Nanobody Mutations at a Mixed Polar and Nonpolar Site

How can a binder cover nonpolar surface without stranding the charged and hydrogen-bonding groups beside it? That problem arises on the gamma-butyrobetaine hydroxylase-like N-terminal domain-containing protein from Gammaproteobacteria, at a site where arginines, amides and hydrophobic side chains lie close together. The binder is a 123-residue nanobody. All structures and binding effects described here come from computation, and none is measured.

Target sequence: MNAPQAIRNLRGPGQLLLQWEDGEHSLSHTRLRGACPCSQCRAARLSGGISLVRDDVRVVQIESQGYGVQLVFSDGHERGIYPWAYLRDLVSK

Starting nanobody: DVQLVESGGGLVQPGGSLRLSCAASGFTFSNYDMSWFRQAPGKEREFIGAITWNGGKTYYADSEKGRFTISRDNSKNTLYLQMNSLRPEDTAVYYCAAEKVLLISNLRYLPYWGQGTLVTVSS

The predicted pose of the binder on its target:
């Protein structure tokens, strides 16, 4: 799956908008934080712990990684690299 | 050369109304999503509402639901905030912000901010 054509980050309402050929798709910042694919976050989910993601967490930096983006969150979490295919799977549901 | 200039603030009695404006220049206004924030003394900046580039979708903070209305006029490069039923806790400096679309060739996230307009709600 190719990269989106454009990304819009709405820090206020906590929404990331992704434009692909088939239209614009939305992911909340809280959902993105809760679905962070880094090894630390995956380990926490697999251990059965409930991680409380604050509803005011926001994406404050976005960095290109070629095959995806690194998202830096207002809670200081910066380890998540979201491949384009992963983001596409998240918006599909 | 990007400028966001808020206006319409002032002193208003509790229960009153104000309409804030944010005049934009130096960029293609109709391509930007716009937001209002406020900051009371000693507090962090708080989200109020947002409106997408074409006006197709609006978002509101839960605390302000039903009292504030965000709108935009792309022909006048202006963002608006209608505030009704004002309370003393609405006293703050109100800021507009512009959210730039990020193209894959340049994924640098860089929001623009206005200078703010003071709203004081007091008897």
């Amino acid at each position: 799956m190719n990269a989106p054509q454009a990304i819009r980050n709405l820090r206020g309402p906590g929404q990331l908008l992704l434009q692909w050929e088939d239209g614009e798709h939305s992911l909340s910042h809280t959902r993105l934080r809760g679905a962070c694919p880094c090894s630390q976050c995956r380990a926490a989910r697999l251990s059965g712990g409930i991680s409380l993601v604050r509803d005011d967490v926001r994406v404050v930096q976005i960095e290109s990684q070629g095959y995806g983006v690194q998202l830096v969150f207002s809670d200081g979490h910066e380890r998540g690299i979201y491949p384009w295919a992963y983001l596409r799977d998240l918006v599909s549901k | 050369d990007v400028q966001l200039v808020e206006s319409g603030g002032g002193l208003v009695q509790p229960g009153g109304s104000l309409r804030l404006s944010c005049a934009a220049s130096g960029f293609t206004f109709s391509n930007y999503d716009m937001s209002w924030f406020r900051q009371a003394p000693g507090k962090e900046r708080e989200f109020i509402g947002a409106i997408t580039w074409n006006g197709g979708k609006t978002y509101y903070a839960d605390s302000e639901k039903g009292r504030f209305t965000i709108s935009r006029d792309n022909s006048k490069n202006t963002l608006y905030l209608q505030m009704n039923s004002l309370r003393p806790e609405d006293t703050a400096v109100y800021y507009c912000a512009a959210e730039k679309v990020l193209l894959i060739s340049n994924l640098r996230y860089l929001p623009y901010w206005g200078q703010g307009t003071l709203v004081t709600v007091s008897s």

Numbering is sequential along each chain and follows no antibody scheme. At the start, the nanobody's CDR1 and CDR2 loops meet target Arg8, Leu10, Pro13 and Gln15, its framework covers target Gly12 and Pro13, and CDR3 runs along the target's first strand and reaches Val60, Ser64 and Trp84. Each round mutates the running best, initially this design, and is judged against it.

Round 1. Is the variant with A50V and Y59F a gain, a loss or neutral for binding? Result: A large predicted loss, so neither mutation is kept. In CDR2, Ala50 rests against target Pro13, while Tyr59 covers target Leu10, Pro13 and Gln15. The variant cannot be placed reliably on the target, so its contacts are unknown. Branched valine may crowd the proline, or the tyrosine hydroxyl may matter, but the two effects cannot be separated.

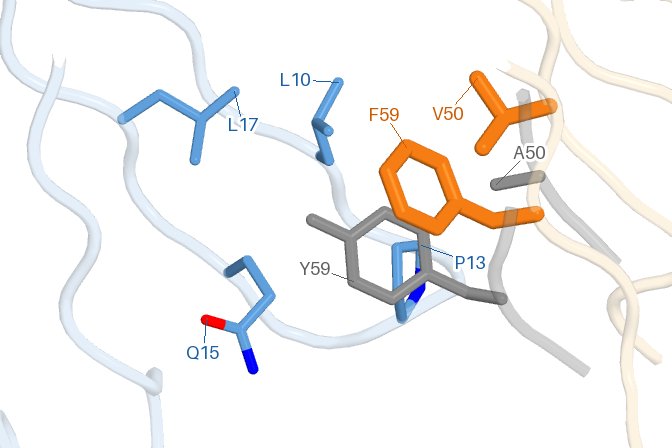
A50V and Y59F near target Leu10, Pro13, Gln15 and Leu17, with old side chains in gray, new ones in orange and target residues in blue. Each close-up shows one of several predicted models, with close polar atoms joined by dashes; the discussion ignores those that don't recur across predictions.

Round 2. Are D33E and L107K together likely to harm binding? Result: Yes, they are predicted to be very harmful, and both are dropped. Asp33 in CDR1 forms a salt bridge with target Arg8 and touches Leu10; Leu107 in CDR3 lies against target Ser64 and Trp84. No dependable binding arrangement emerges for the variant. Glutamate keeps the charge but changes its reach, and lysine puts a charge at a largely nonpolar contact, so either could be responsible.

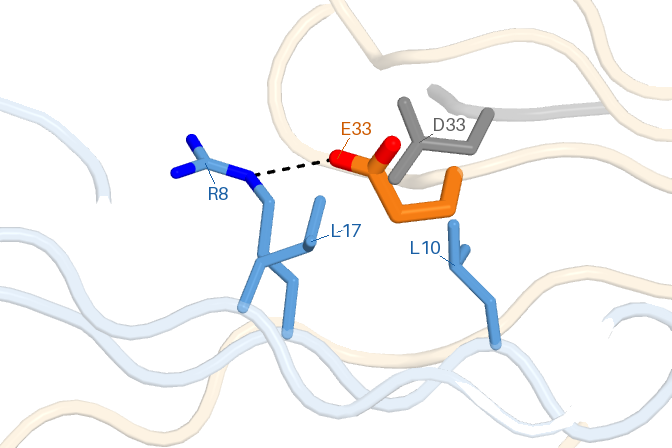
D33E with target Arg8, Leu10 and Leu17.

Round 3. What verdict would you give R108K? Result: Favourable; predicted binding goes up, and this becomes the running best. Neither arginine nor lysine at this CDR3 position keeps a lasting contact with the target. Neighbouring Tyr109 gains a hydrogen bond to target Arg11 and contact with Ile62, while binder Tyr59 loses target Gln15. The benefit may therefore be indirect, arising from how the loop settles.

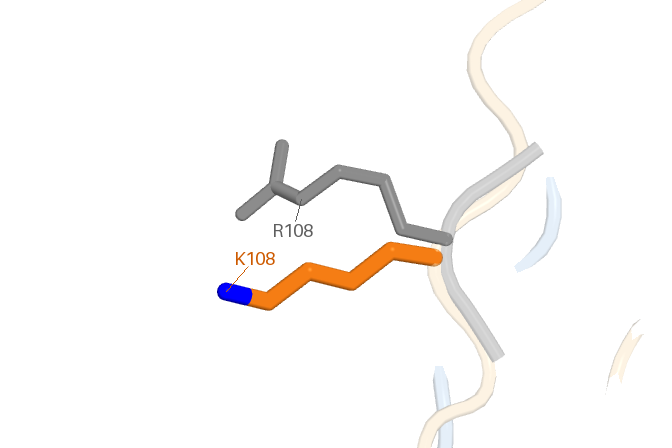
R108K, with no target residue close enough to draw.

Round 4. Does Y59E improve or worsen binding? Result: It greatly worsens predicted binding and is discarded. Tyr59 covers target Leu10 and Pro13, whereas the glutamate variant yields no trustworthy model of the complex. A carboxylate is costly to remove from water, and these nonpolar neighbours probably offer it little in return.

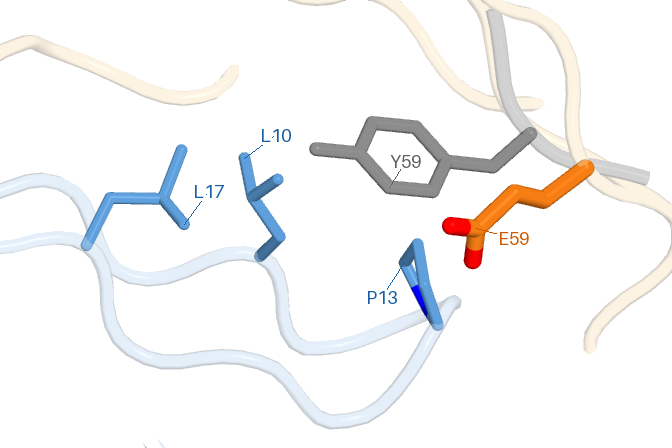
Y59E with target Leu10, Pro13 and Leu17.

Round 5. Would L110E hurt how the nanobody sticks to the target? Result: No, it is predicted to help, and it joins the running best. This CDR3 position makes no persistent target contact before or after, so the contacts do not explain the gain. Glutamate may simply suit a position exposed to water better than leucine does.

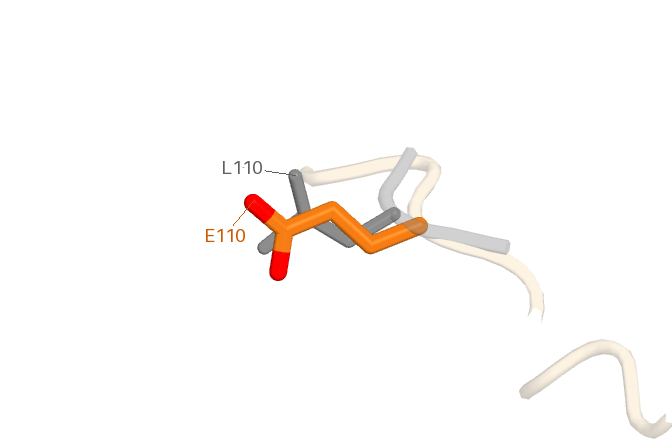
L110E, with no target residue within drawing range.

Round 6. What would you expect Y109T to do to binding strength? Result: The prediction is a sharp weakening, so Tyr109 stays. This CDR3 tyrosine hydrogen-bonds to target Asn9 and Arg11 and lies against Asn9, Val60 and Ile62. Threonine only grazes Arg11, and a new contact between binder Leu107 and target Ile62 does not compensate. Although threonine has a hydroxyl, it appears too short to span the two target segments.

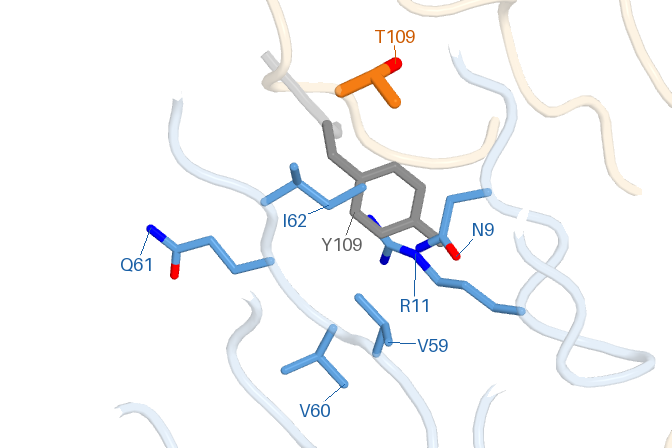
Y109T with target Asn9, Arg11, Val60 and Ile62.

Round 7. Would you label P111F a gain, a loss or neutral? Result: A predicted gain, carried into the running best. Proline at this CDR3 position has no stable contact, while phenylalanine lies against target Arg11, plausibly because an aromatic face suits arginine's flat, positive group. Binder Glu99 also gains contact with Arg11, Leu102 reaches target Ile62, and Ile104 forms a backbone hydrogen bond with target Gln5. These gains seem to outweigh the loss of a salt bridge from binder Lys57 to target Glu24 and of the contacts from Ala50 to target Pro13 and Ile104 to target Pro4.

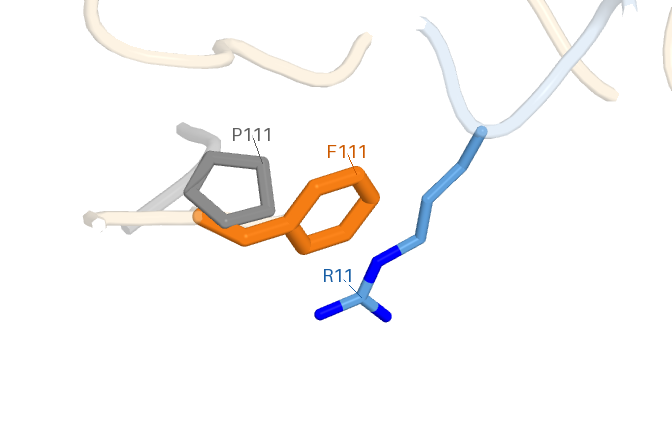
P111F with target Arg11.

Round 8. Is I104M likely to be harmful? Result: No, it is predicted to be neutral, and the running best is unchanged. Ile104 in CDR3 touches target Ala3, Gln5 and Trp84. Methionine keeps these contacts and adds Pro4, but loses the backbone hydrogen bond to Gln5. The extra reach of the flexible side chain may roughly offset the loss of that bond.

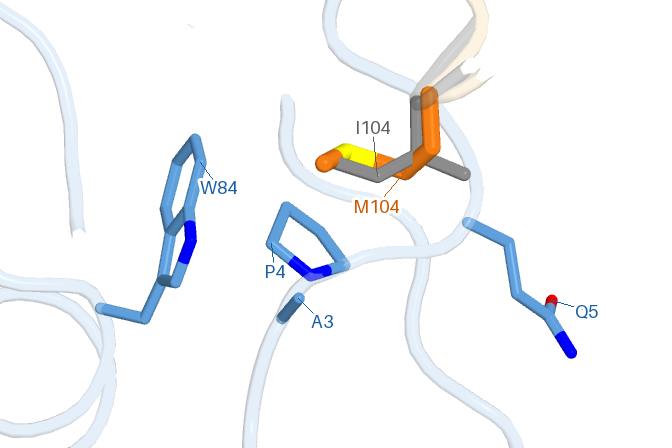
I104M with target Ala3, Pro4, Gln5 and Trp84.

Round 9. Can you tell whether Y59W improves or worsens binding? Result: Neither; it looks neutral in the prediction, and Tyr59 remains. Tryptophan retains target Leu10 and Pro13 and extends to Leu17, while binder Ala50 regains Pro13. The patch evidently has room for a larger ring, though the added contact brings no clear benefit.

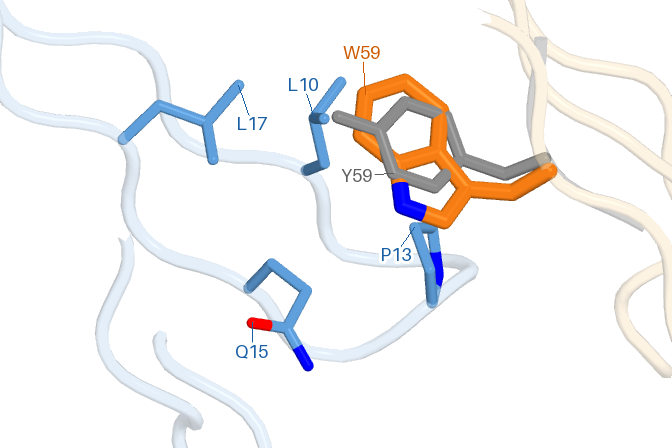
Y59W with target Leu10, Pro13, Gln15 and Leu17.

Round 10. Would L107S hurt the nanobody's hold on the target? Result: Yes, it is predicted to hurt and is not kept. Leucine contacts target Ser64 and Trp84, while serine holds no lasting contact. Nearby, binder Ile104 trades target Ala3 and Gln5, including the backbone hydrogen bond, for Pro4 and Ile7. Leucine's nonpolar bulk probably both covers the tryptophan and helps position the loop.

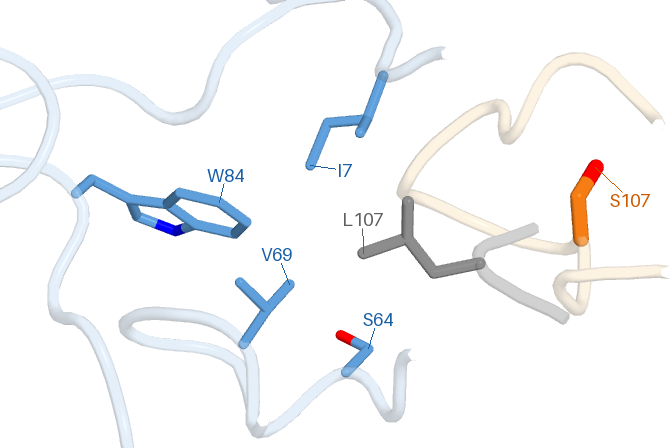
L107S with target Ile7, Ser64, Val69 and Trp84.

Round 11. What, if anything, should I104F with Y109V do to binding? Result: The pair is predicted to weaken it greatly and is rejected. Phe104 merely brushes target Gln5, giving up isoleucine's packing and backbone hydrogen bond. Val109 keeps only target Ile62 among tyrosine's partners. Binder Leu102 also loses target Ile62, and Leu107 loses target Trp84. Too much bulk at 104 and too little reach at 109 are both plausible causes.

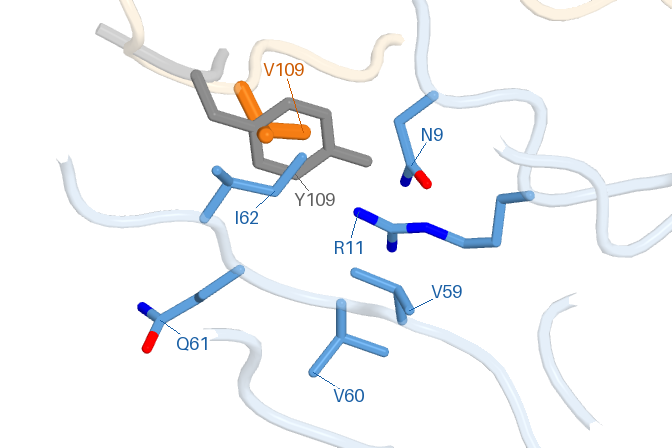
Y109V with target Asn9, Arg11, Val60, Gln61 and Ile62.

Round 12. Does E99S with L103S count as a gain, a loss or neutral? Result: A large predicted loss, leaving the running best as it is. Glu99 in CDR3 lies against target Leu10 and Arg11 and hydrogen-bonds to the Arg11 backbone; the shorter serine bonds to the backbone of target Asn9 instead. Position 103 only skims target Gln5 and Ala6 either way, but binder Ile104 loses its packing and backbone bond with Gln5. The direct changes point toward position 99, although L103S could also unsettle the loop.

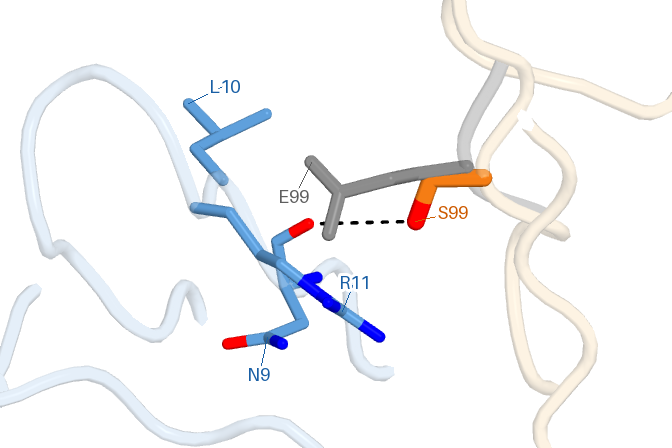
E99S with target Asn9, Leu10 and Arg11.

Round 13. Are T52V and Y109F likely to harm binding? Result: Yes, harm is predicted, and neither is adopted. In CDR2, Thr52 grazes target Arg8, and valine grazes both Arg8 and Leu10. Phe109 preserves tyrosine's contacts with target Val60, Gln61 and Ile62, but loses the packing against Asn9 and the hydrogen bonds to Asn9 and Arg11. This suggests that the hydroxyl is useful, though T52V may share the blame.

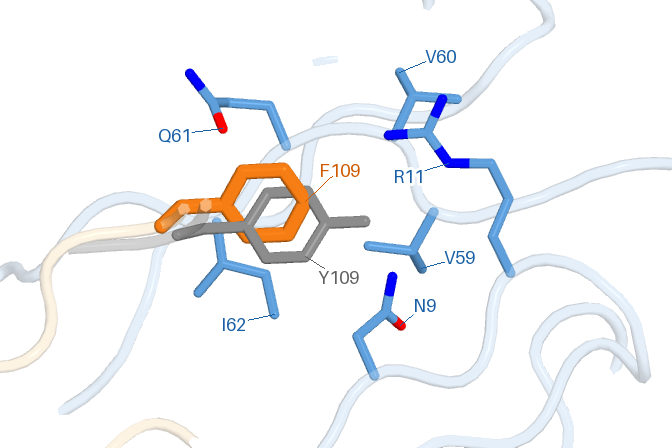
Y109F with target Asn9, Arg11, Val60, Gln61 and Ile62.

Round 14. What is your verdict on T52S with Y109W? Result: Neutral; predicted binding is flat, and the pair is not carried forward. Ser52, like threonine, only brushes target Arg8. Trp109 covers target Val60, Gln61 and Ile62 without tyrosine's hydrogen bonds, and binder Glu99 moves its packing from target Leu10 and Arg11 to Asn9. The larger ring may make up for the missing bonds, or a benefit from serine may hide their loss.

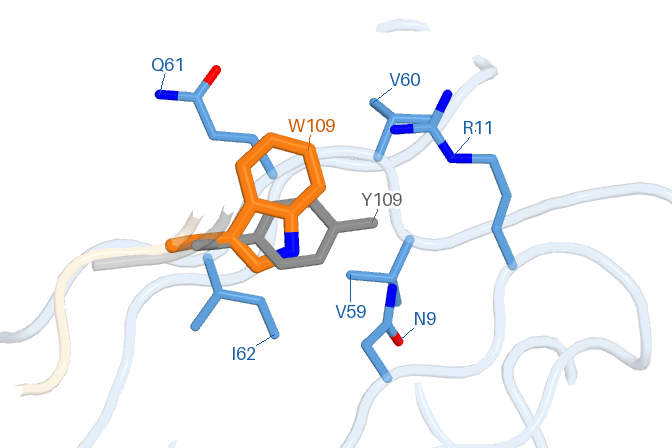
Y109W with target Asn9, Arg11, Val60, Gln61 and Ile62.

Round 15. Can you say whether A50R improves or worsens binding to the target? Result: It is predicted to worsen it severely, so Ala50 stays. Alanine now sits at the edge of contact with target Pro13. Arginine reaches target Leu10 and hydrogen-bonds to the Asn9 backbone, but binder Asp33 loses Leu10, and binder Tyr59 loses both Leu10 and Pro13. The long side chain seems to win its contacts by displacing its neighbours.

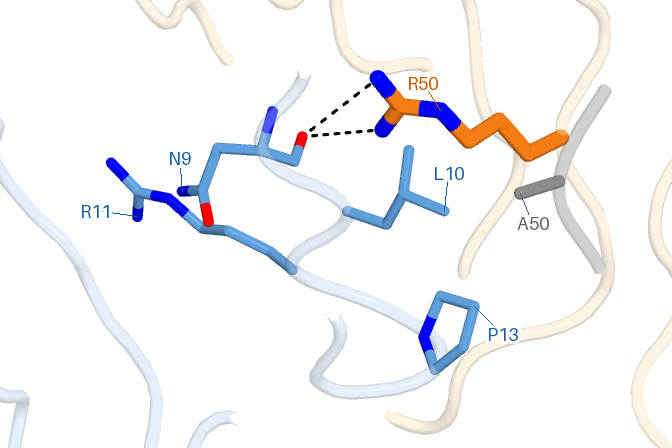
A50R with target Asn9, Leu10, Arg11 and Pro13.

Round 16. Would F111G hurt how the binder sticks? Result: Yes, it is predicted to hurt badly, and Phe111 is retained. Glycine removes the ring from target Arg11, and the nanobody shifts on the target. Binder Glu99 loses its hold on Arg11, and Leu107 leaves target Ser64. New hydrogen bonds from binder Asn31 to target Arg8 and from binder Lys100 to target Asn9 and Val60 do not compensate, suggesting that the ring helps seat the wider interface.

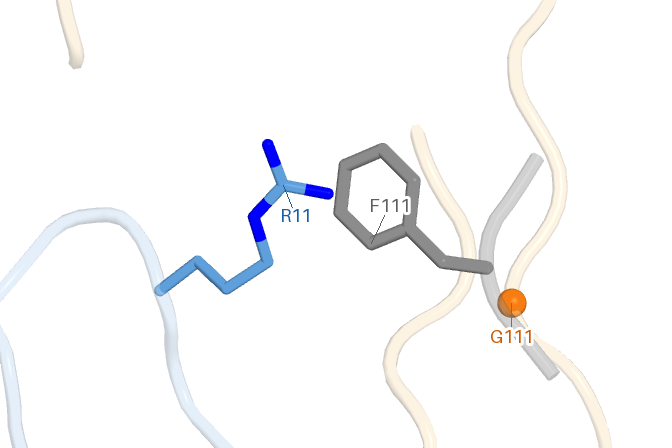
F111G with target Arg11.

Round 17. What effect would you expect from V101Y with Y109L? Result: Weaker predicted binding, so both are set aside. In CDR3, Tyr101 keeps valine's contact with target Arg8 and adds Ala6. Leu109 still touches target Asn9, Val60, Gln61 and Ile62 but lacks tyrosine's hydrogen bonds. Despite some added packing elsewhere, binder Leu102 loses target Ile62, and Ile104 loses its backbone bond with target Gln5. The missing hydrogen bonds are a plausible cause, but neither mutation is isolated.

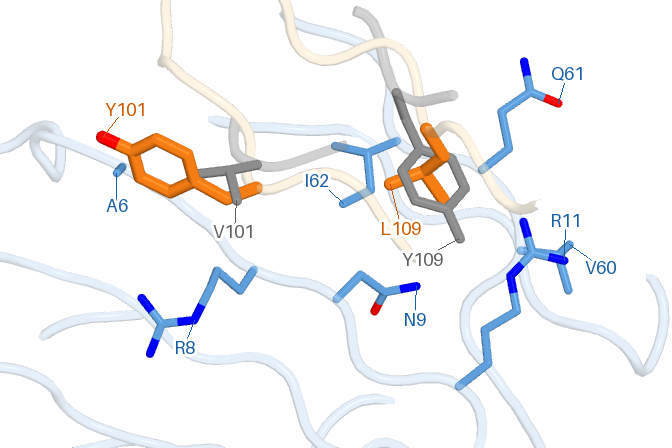
V101Y and Y109L with target Ala6, Arg8, Asn9, Arg11, Val60 and Ile62.

Round 18. Is T52S with K57T a gain, a loss or neutral? Result: A predicted gain, and both CDR2 mutations enter the running best. Position 52 skims target Arg8 before and after, and neither lysine nor threonine at 57 holds a steady contact, so the contacts leave the gain unexplained. Removing a positive charge might ease approach to the target's arginines, but neither mutation can be credited alone.

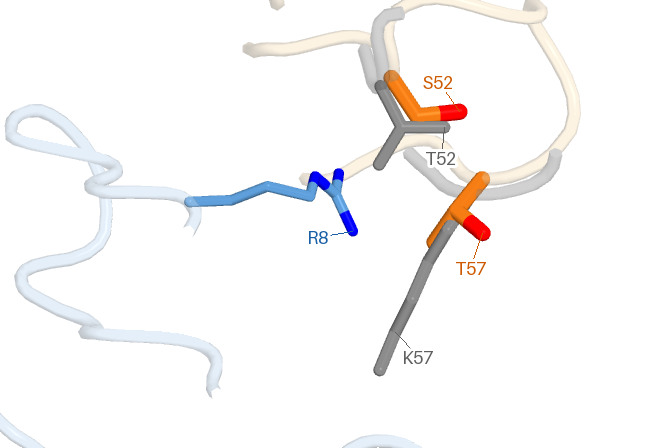
T52S and K57T with target Arg8.

Round 19. Is Y59R likely to be harmful to binding? Result: No, it is predicted to be neutral, and Tyr59 stays. Arginine keeps contact with target Leu10 but loses Pro13. Its long hydrocarbon stem may stand in for part of the ring, which would explain why it is tolerated where the shorter, negatively charged glutamate is not.

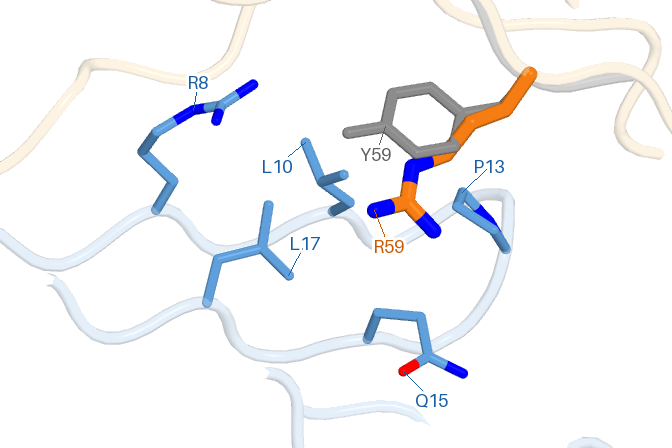
Y59R with target Arg8, Leu10, Pro13, Gln15 and Leu17.

The best design overall is that of round 18. It carries T52S, K57T, R108K, L110E and P111F, has a confidently modelled interface, and is predicted to bind far better than the start.

Final nanobody: DVQLVESGGGLVQPGGSLRLSCAASGFTFSNYDMSWFRQAPGKEREFIGAISWNGGTTYYADSEKGRFTISRDNSKNTLYLQMNSLRPEDTAVYYCAAEKVLLISNLKYEFYWGQGTLVTVSS

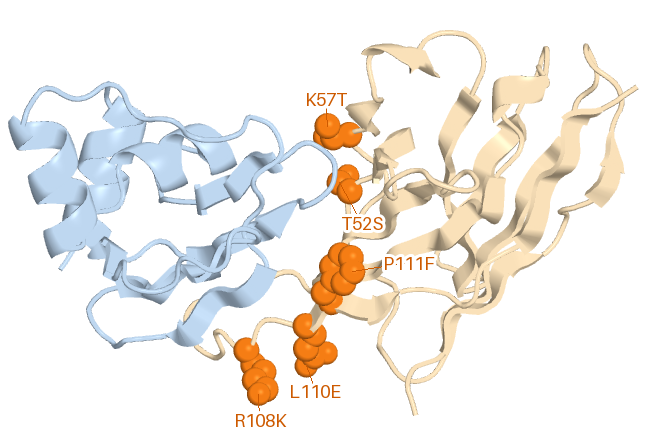
The whole final complex, with the target in pale blue, the binder in pale orange and side chains that differ from the start as orange spheres.

What does this target want from a binder? The predictions favour a CDR3 that combines backbone pairing with side chains of sufficient reach. Binder Leu102 and Ile104 pair with the backbone of target Ile7 and Gln5, while nonpolar side chains at 104 and 107 cover target Trp84; methionine also serves at 104. Tyr109 links target Asn9 and Arg11 to the strand from Val60 to Ile62, and of the replacements tried, only tryptophan, tested alongside T52S, matches it. Phe111 and Glu99 complete the hold on target Arg11.

Outside CDR3, the favoured design pairs Asp33 with target Arg8 and sets framework Phe37 and Phe47 against the target's Gly12–Pro13 loop. It keeps position 50 small and covers target Leu10 with a large residue at 59, where tyrosine, tryptophan and arginine fare similarly. Positions with little direct contact also count: the predictions prefer Lys108, Glu110 and the combination of Ser52 with Thr57. They argue against shrinking binder positions 107, 109 or 111, placing serines at both 99 and 103, putting glutamate at 59, or crowding position 50 with arginine.